User: The target is the flagellar protein FlgN from Oscillospiraceae, possibly just one domain of it. The binder is a nanobody, numbered sequentially along its chain.

Target sequence: MLTPEHFSRAMATEKAMYRALTDLEELTGELAQAANRNDRVSLRMYLSLRQEPLEQLAQHKAALDRQCASLPEPDGRMLRELLNQPSPPACPGSEELVRQVARTRALWERVVRADRQISLKLTGSSSFYNKEKPAL

Starting nanobody: EVQLLESGGGLVQPGGSLRLSCAASGRTSIIERFAWFRQAPGKERELVSEIAVGGLESYADSVKGRFTISRDNSKNTLYLQMNSLKPEDTAVYYCNAAMYTPDGLDSYWGQGTLVTVSS

Structure prediction before any mutation:
Amino acid sequence: MLTPEHFSRAMATEKAMYRALTDLEELTGELAQAANRNDRVSLRMYLSLRQEPLEQLAQHKAALDRQCASLPEPDGRMLRELLNQPSPPACPGSEELVRQVARTRALWERVVRADRQISLKLTGSSSFYNKEKPAL
Amino acid sequence: EVQLLESGGGLVQPGGSLRLSCAASGRTSIIERFAWFRQAPGKERELVSEIAVGGLESYADSVKGRFTISRDNSKNTLYLQMNSLKPEDTAVYYCNAAMYTPDGLDSYWGQGTLVTVSS
């Protein structure tokens, strides 16, 4: 059975992911400005700076996976659903965690959209976000 | 110079499963994202699934719950597990990768692998 301590640990990790995503969003905004002015030196710098929050995200995702795996199978499966499903099952005591997961996901999707726009700027017709047909 | 090689396509009956692979070889830059696209005869190419920046997975509505994207970073390989296949999933499936190099952002496409779902 999932306990308040399980939720508190997962919450701390989710908040750490949110903070890393906030850093990544700021750096992605700087990368976008560098792309708009064709500033290759700044582009390389901001791509490099993005590596730390990306590594932090990977570490935090791994920590959540380990927490789920450390639990008996019914509890681990429930926690994975709470962390990954857009409409998770009802679980008493999980309400704050589910709200934080939703906030983290929304921010992450915002960063992905910003990154897509930069990819379009930098790659033009070869970007996979461009809806033109691939070359035969 | 990066090459993407898709494999795992084939003929399968409705309700069946296939697992596609996409191996990236060549220059070892950081791969920022991987994606699967598909193109059915006479139709526009569409995004099927993506692992976007930071590892966020997404799926087209038509495949949610049936397809699962994953990657093995140690092998620079992208996978697409396709379950509960339907005739409308028939298409050529393309792998795409974007990676950063000293000169900017590069995007690469595979040649495609055919998936045919027919009764």

What is the site like?

Expert: It is largely helical, mixing hydrophobic side chains such as L47, W108 and V112 with charged and polar ones such as R50, E109, R116 and S119. All structures and binding effects here are computed, not measured.

User: The first round changes the nanobody by V53T+G104S. V53, in CDR2, packs against target V112 and D115, and its backbone hydrogen-bonds to W108. G104, in CDR3, has no steady contact. What happens?

Expert: The pair is predicted to weaken binding greatly, leaving no reliable pose. Threonine's hydroxyl may suit the partly hydrophobic patch poorly, though G104S could also be responsible.

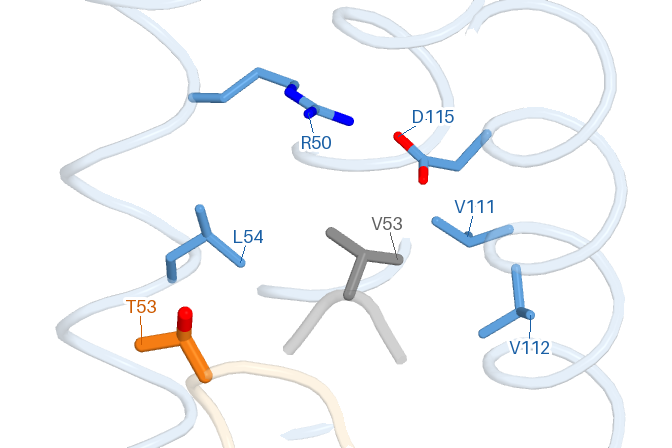
V53T on the earlier pose, with the old side chain gray, the new orange, and target residues including V112 and D115 blue. Only one of the repeated predictions is pictured each time, with dashes for its possible hydrogen bonds; the discussion ignores those that don't recur across predictions.

User: What about V53K alone, at that same contact?

Expert: This is predicted to destabilize the complex severely. No trustworthy pose emerges, perhaps because a long, charged side chain fits badly beside target V112.

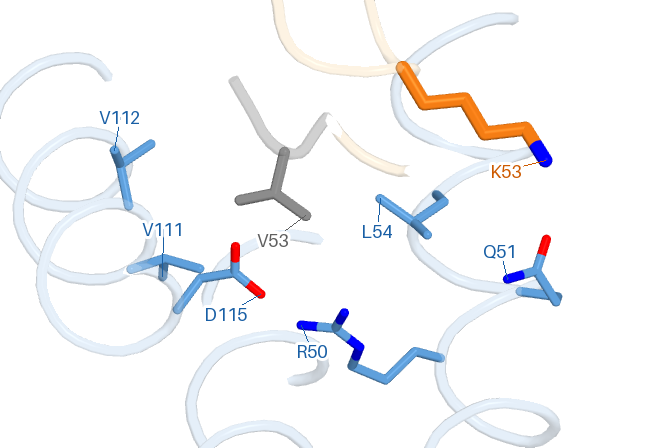
V53K on the earlier pose, near target V111, V112 and D115.

User: Next is G55F+A98G+M99K. G55 in CDR2 grazes target K61 and W108, while the two CDR3 residues make no lasting contact.

Expert: Binding is predicted to weaken, and the pose is uncertain. The old contacts explain little, though removing one glycine and adding another might alter the loops' shapes.

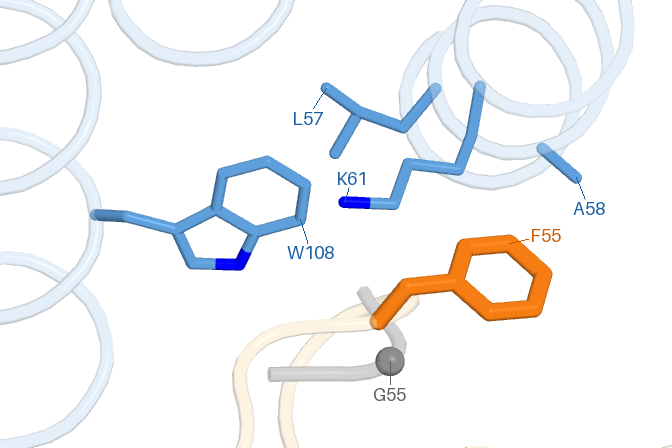
G55F near target L57, A58, K61 and W108.

User: And I30L+R33I, in CDR1? I30 brushes target Q51. R33 lies against F128 and Y129, hydrogen-bonding to the latter.

Expert: These changes are predicted to destabilize the complex, with no dependable placement. Isoleucine cannot make arginine's side-chain hydrogen bond, which may contribute.

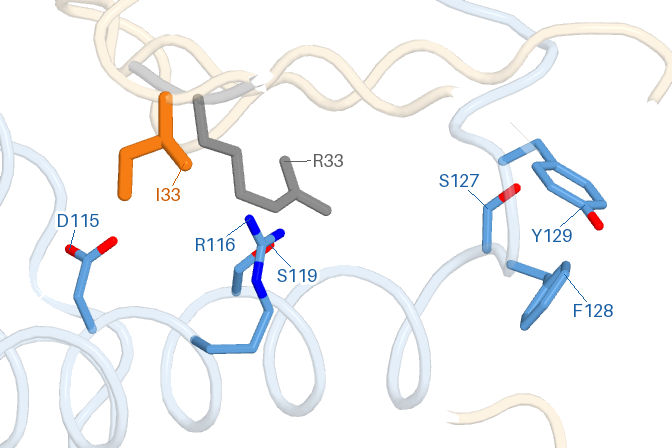
R33I near target R116, F128 and Y129.

User: How does A52Y+V53W+S107Q fare? A52 in CDR2 shares target V112 with V53, and S107 in CDR3 skims S126 and F128.

Expert: It is predicted to weaken binding sharply. The pose is unresolved, but two adjacent aromatic rings could crowd the helix.

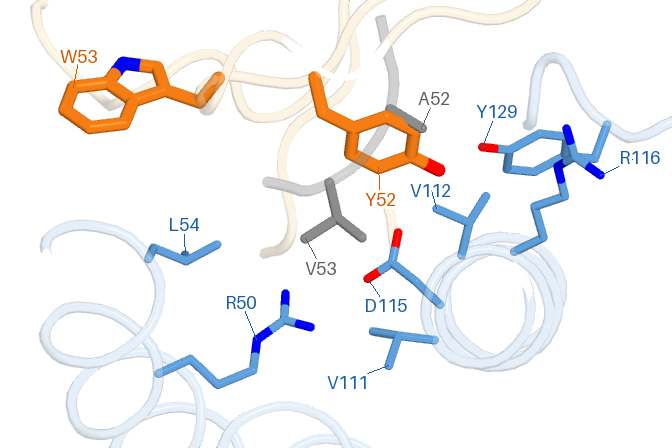
A52Y+V53W on the earlier pose, near target V112, D115 and R116.

User: What if only that alanine against target V112 changes, as A52I?

Expert: The change is predicted to destabilize the complex greatly. No credible pose results; this design may lack room for a branched side chain there.

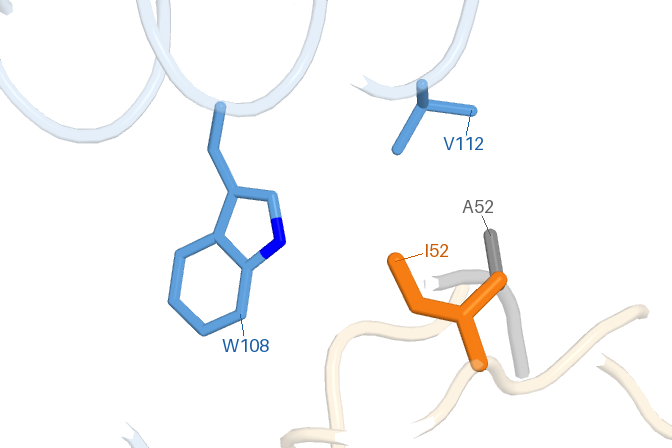
A52I on the earlier pose, beside target W108 and V112.

User: Now E32D+R33H+G54Y. E32 in CDR1 forms a salt bridge with target R50, and R33 meets F128 and Y129. G54 in CDR2 lightly touches L54, L57, K61 and W108.

Expert: Together they are predicted to weaken binding substantially, without a settled pose. Shorter side chains might miss their partners, or tyrosine might overfill the glycine's space.

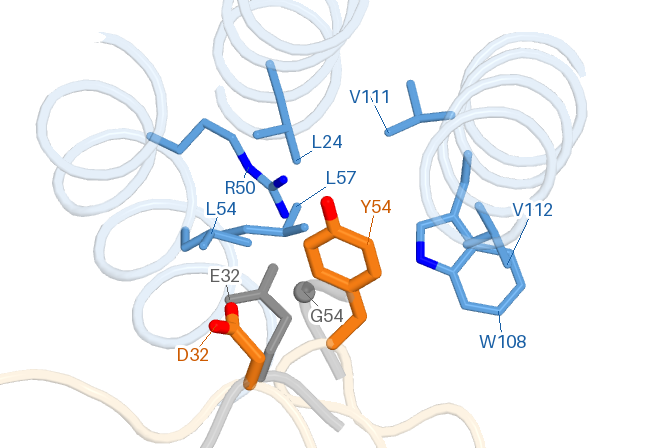
G54Y+E32D near target R50, L54, L57 and W108.

User: What about R33K+L56H+L105N? Besides R33's aromatic contacts, this involves CDR2's L56, against target W108, E109 and V112, and CDR3's L105, against S119 and T123.

Expert: The trio is predicted to destabilize the complex markedly. Three contacts change at once and the placement is unreliable, so no single cause stands out.

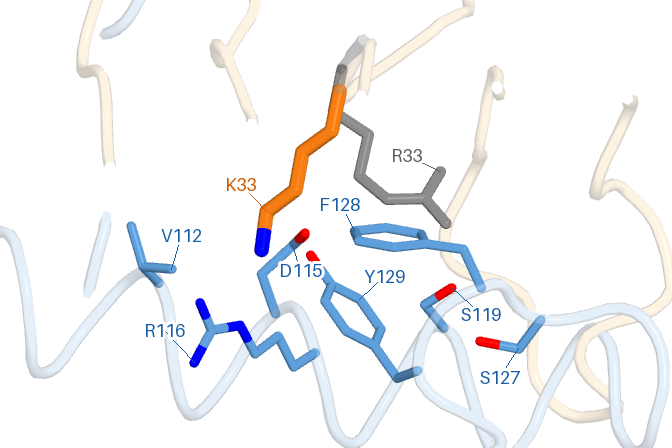
R33K on the earlier pose, near target F128 and Y129.

User: And R33H+L56V+S107D? These residues touch target F128 and Y129, the W108 patch and, faintly, S126 and F128, respectively.

Expert: This is predicted to weaken binding heavily, with the pose in doubt. Valine may be too short to cover the patch, though every change is suspect.

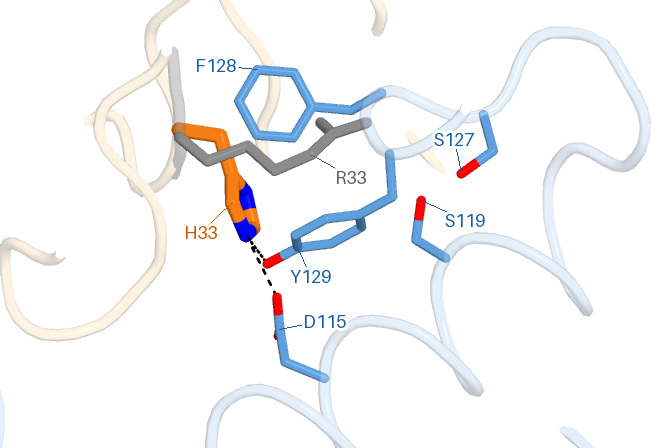
R33H near target S127, F128 and Y129.

User: Next comes E50Y+L56V+Y100K. E50 in CDR2 pairs with target R116, contacts F128 and hydrogen-bonds to Y129. L56 covers the W108 patch, and Y100 in CDR3 rests on L47.

Expert: The set is predicted to destabilize the complex severely, giving no convincing pose. It removes an acid and adds a lysine near target arginines, so repulsion is plausible.

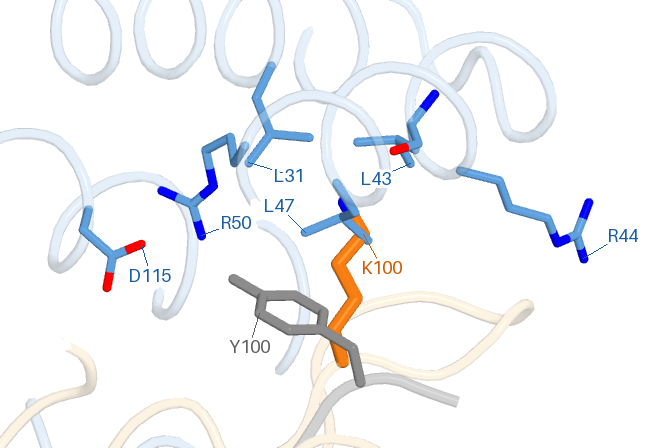
Y100K on the earlier pose, near target R44, L47 and R50.

User: What does I30M+L56A+Y100F do at the contacts with target Q51, the W108 patch and L47?

Expert: It is predicted to weaken binding considerably. The new contacts cannot be trusted, but alanine offers less packing surface and phenylalanine lacks tyrosine's hydroxyl. Either might matter.

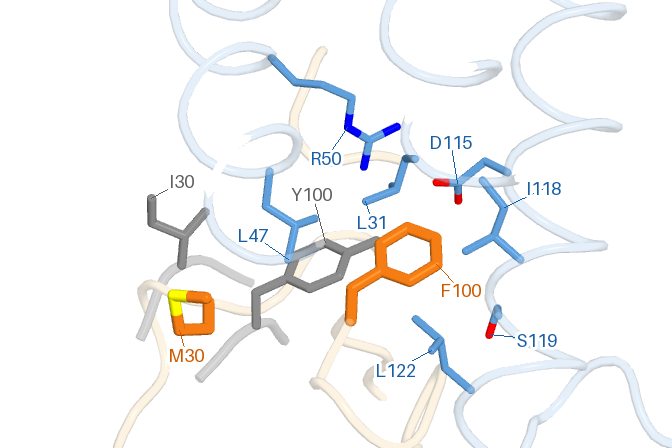
Y100F+I30M on the earlier pose, near target L47, D115 and S119.

User: Then I30N+E32H+L56Y, where the old residues brush target Q51, pair with R50 and cover the W108 patch?

Expert: This is predicted to strengthen binding and becomes the best design so far. Y56 keeps leucine's partners, reaches target R105 and hydrogen-bonds to E109. N30 and H32 make no steady contact. Nanobody V53 gains target V111, while nanobody D103 loses its backbone hydrogen bond to R40. A hydroxyl-bearing ring plausibly suits this mixed patch, but no change is isolated.

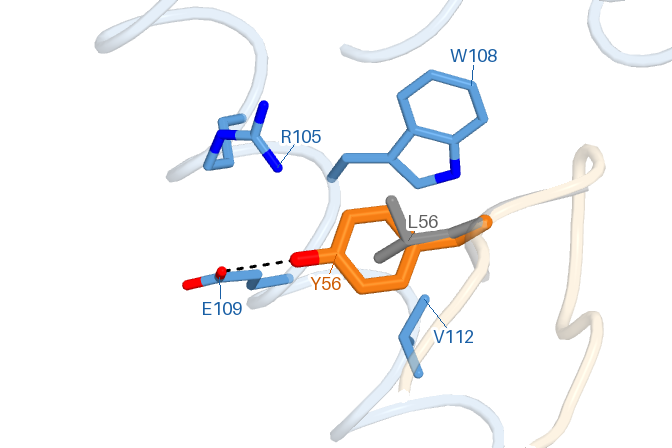
L56Y against target R105, W108, E109 and V112.

User: From that design, what about Y56L+T101V? Y56 has the contacts just described, and T101 in CDR3 grazes target L47.

Expert: Binding is predicted to stay about the same, so neither change is kept. L56 packs against the same four residues without the hydrogen bond, V101 still grazes L47, and nanobody E57 gains a backbone hydrogen bond to target R105. Tyrosine alone therefore may not explain the previous gain.

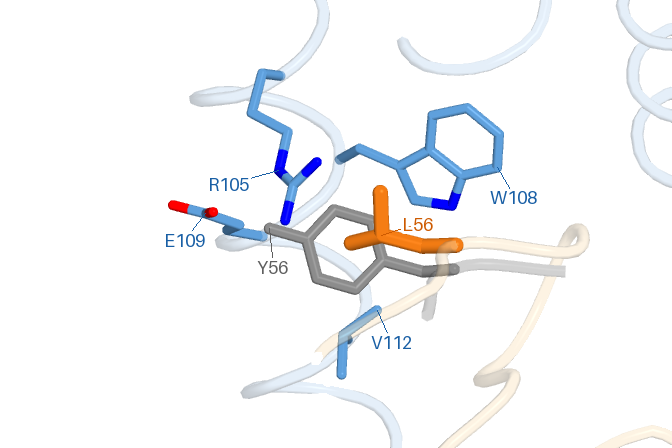
Y56L against target R105, W108, E109 and V112.

User: And M99K+L105N? M99 has no steady partner, and L105 lies against target S119 and T123.

Expert: The pair is predicted to stabilize the complex and is carried forward. N105 hydrogen-bonds to target S119 and T123 and packs against S119 and L122. Nanobody Y100 gains S119, while K99 makes no lasting contact. An amide probably suits those two hydroxyls, although the credit is shared. Both changes appeared in earlier losing combinations, so their context seems to matter.

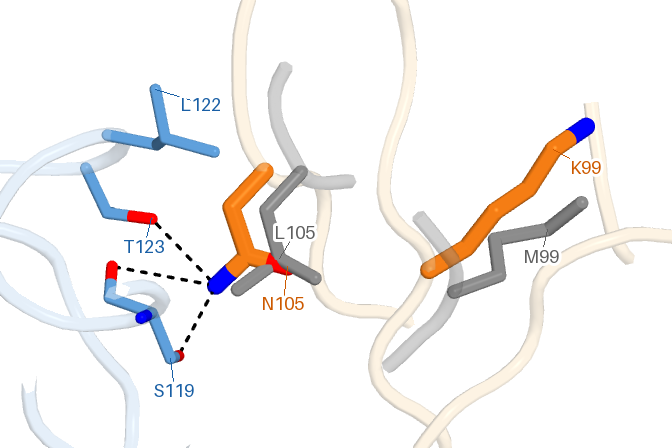
L105N+M99K, with target S119, L122 and T123.

User: What does A52I do in this design, where the alanine still touches target V112?

Expert: Here it is predicted to strengthen binding, giving a new best design so far. I52 packs against V112 and the pose shifts. Nanobody N30 gains a hydrogen bond to target Q51, E50 regains its salt bridge with R116, and V53 packs against W108. Nanobody R33 leaves F128 and Y129, and N105 loses its packing against S119. Since the same change is unfavorable in the starting design, the intervening changes probably let the interface accommodate it.

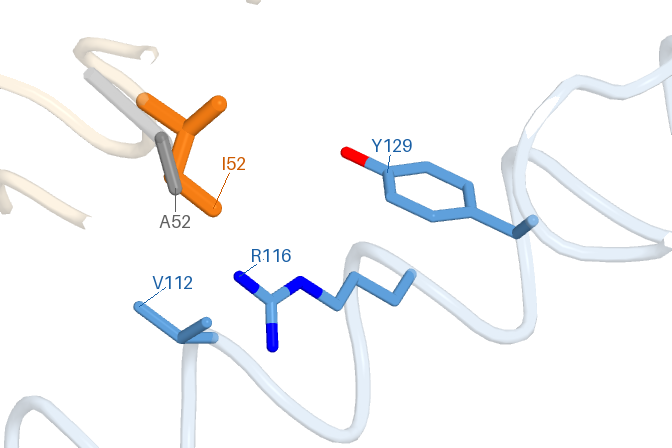
A52I with target V112, R116 and Y129.

User: What about E50D, at the salt bridge with target R116?

Expert: It is predicted to leave binding roughly unchanged and is not kept. The shorter D50 only brushes R116, suggesting that this salt bridge is not essential.

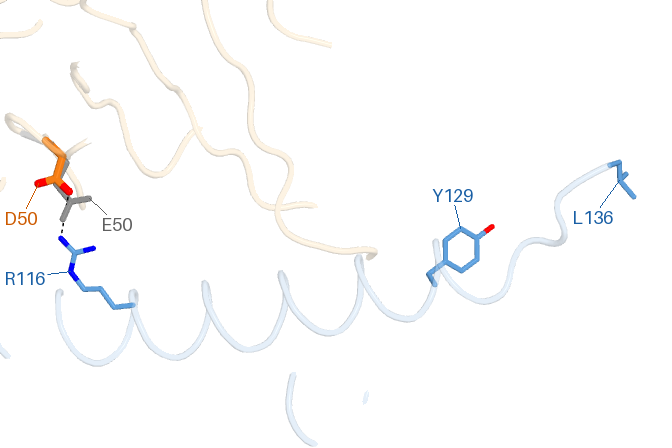
E50D near target R116, Y129 and L136.

User: Which design is best overall?

Expert: The one carrying I30N+E32H+A52I+L56Y+M99K+L105N. It is predicted to bind far more strongly than the start, with a confidently modelled interface.

Final nanobody: EVQLLESGGGLVQPGGSLRLSCAASGRTSNIHRFAWFRQAPGKERELVSEIIVGGYESYADSVKGRFTISRDNSKNTLYLQMNSLKPEDTAVYYCNAAKYTPDGNDSYWGQGTLVTVSS

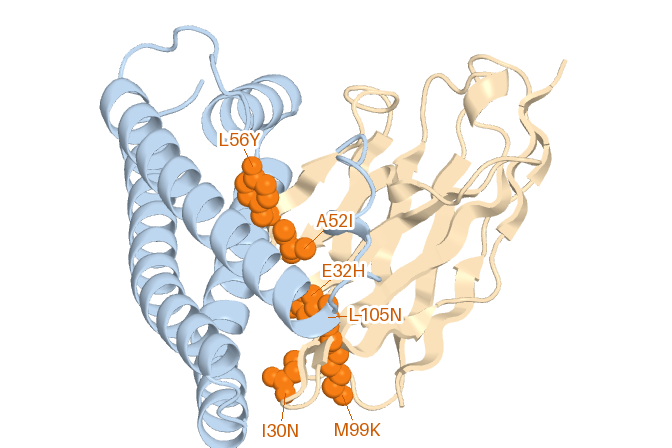
The final complex, with the target pale blue, the binder pale orange and changed side chains as orange spheres.

User: So what does this target want from a binder?

Expert: The predictions favor hydrophobic CDR2 packing around target W108, V111 and V112: valine at 53, tyrosine or leucine at 56, and isoleucine at 52 once the other retained changes are present.

In CDR3, they favor a ring and hydrogen bonds. Y100 spans target L47, D115, I118, S119 and L122, hydrogen-bonding to D115 and the S119 backbone, while N105's amide meets S119 and T123.

Acids complement the target's basic residues: nanobody E57 pairs with K61, D103 with R40 and E50 with R116, though aspartate does about as well at 50.

The predictions disfavor lysine at 53. More tentatively, since these come only in combinations, they argue against adding aromatic bulk at 52 to 55, shrinking 56 below leucine, and replacing R33 or Y100 in the starting design.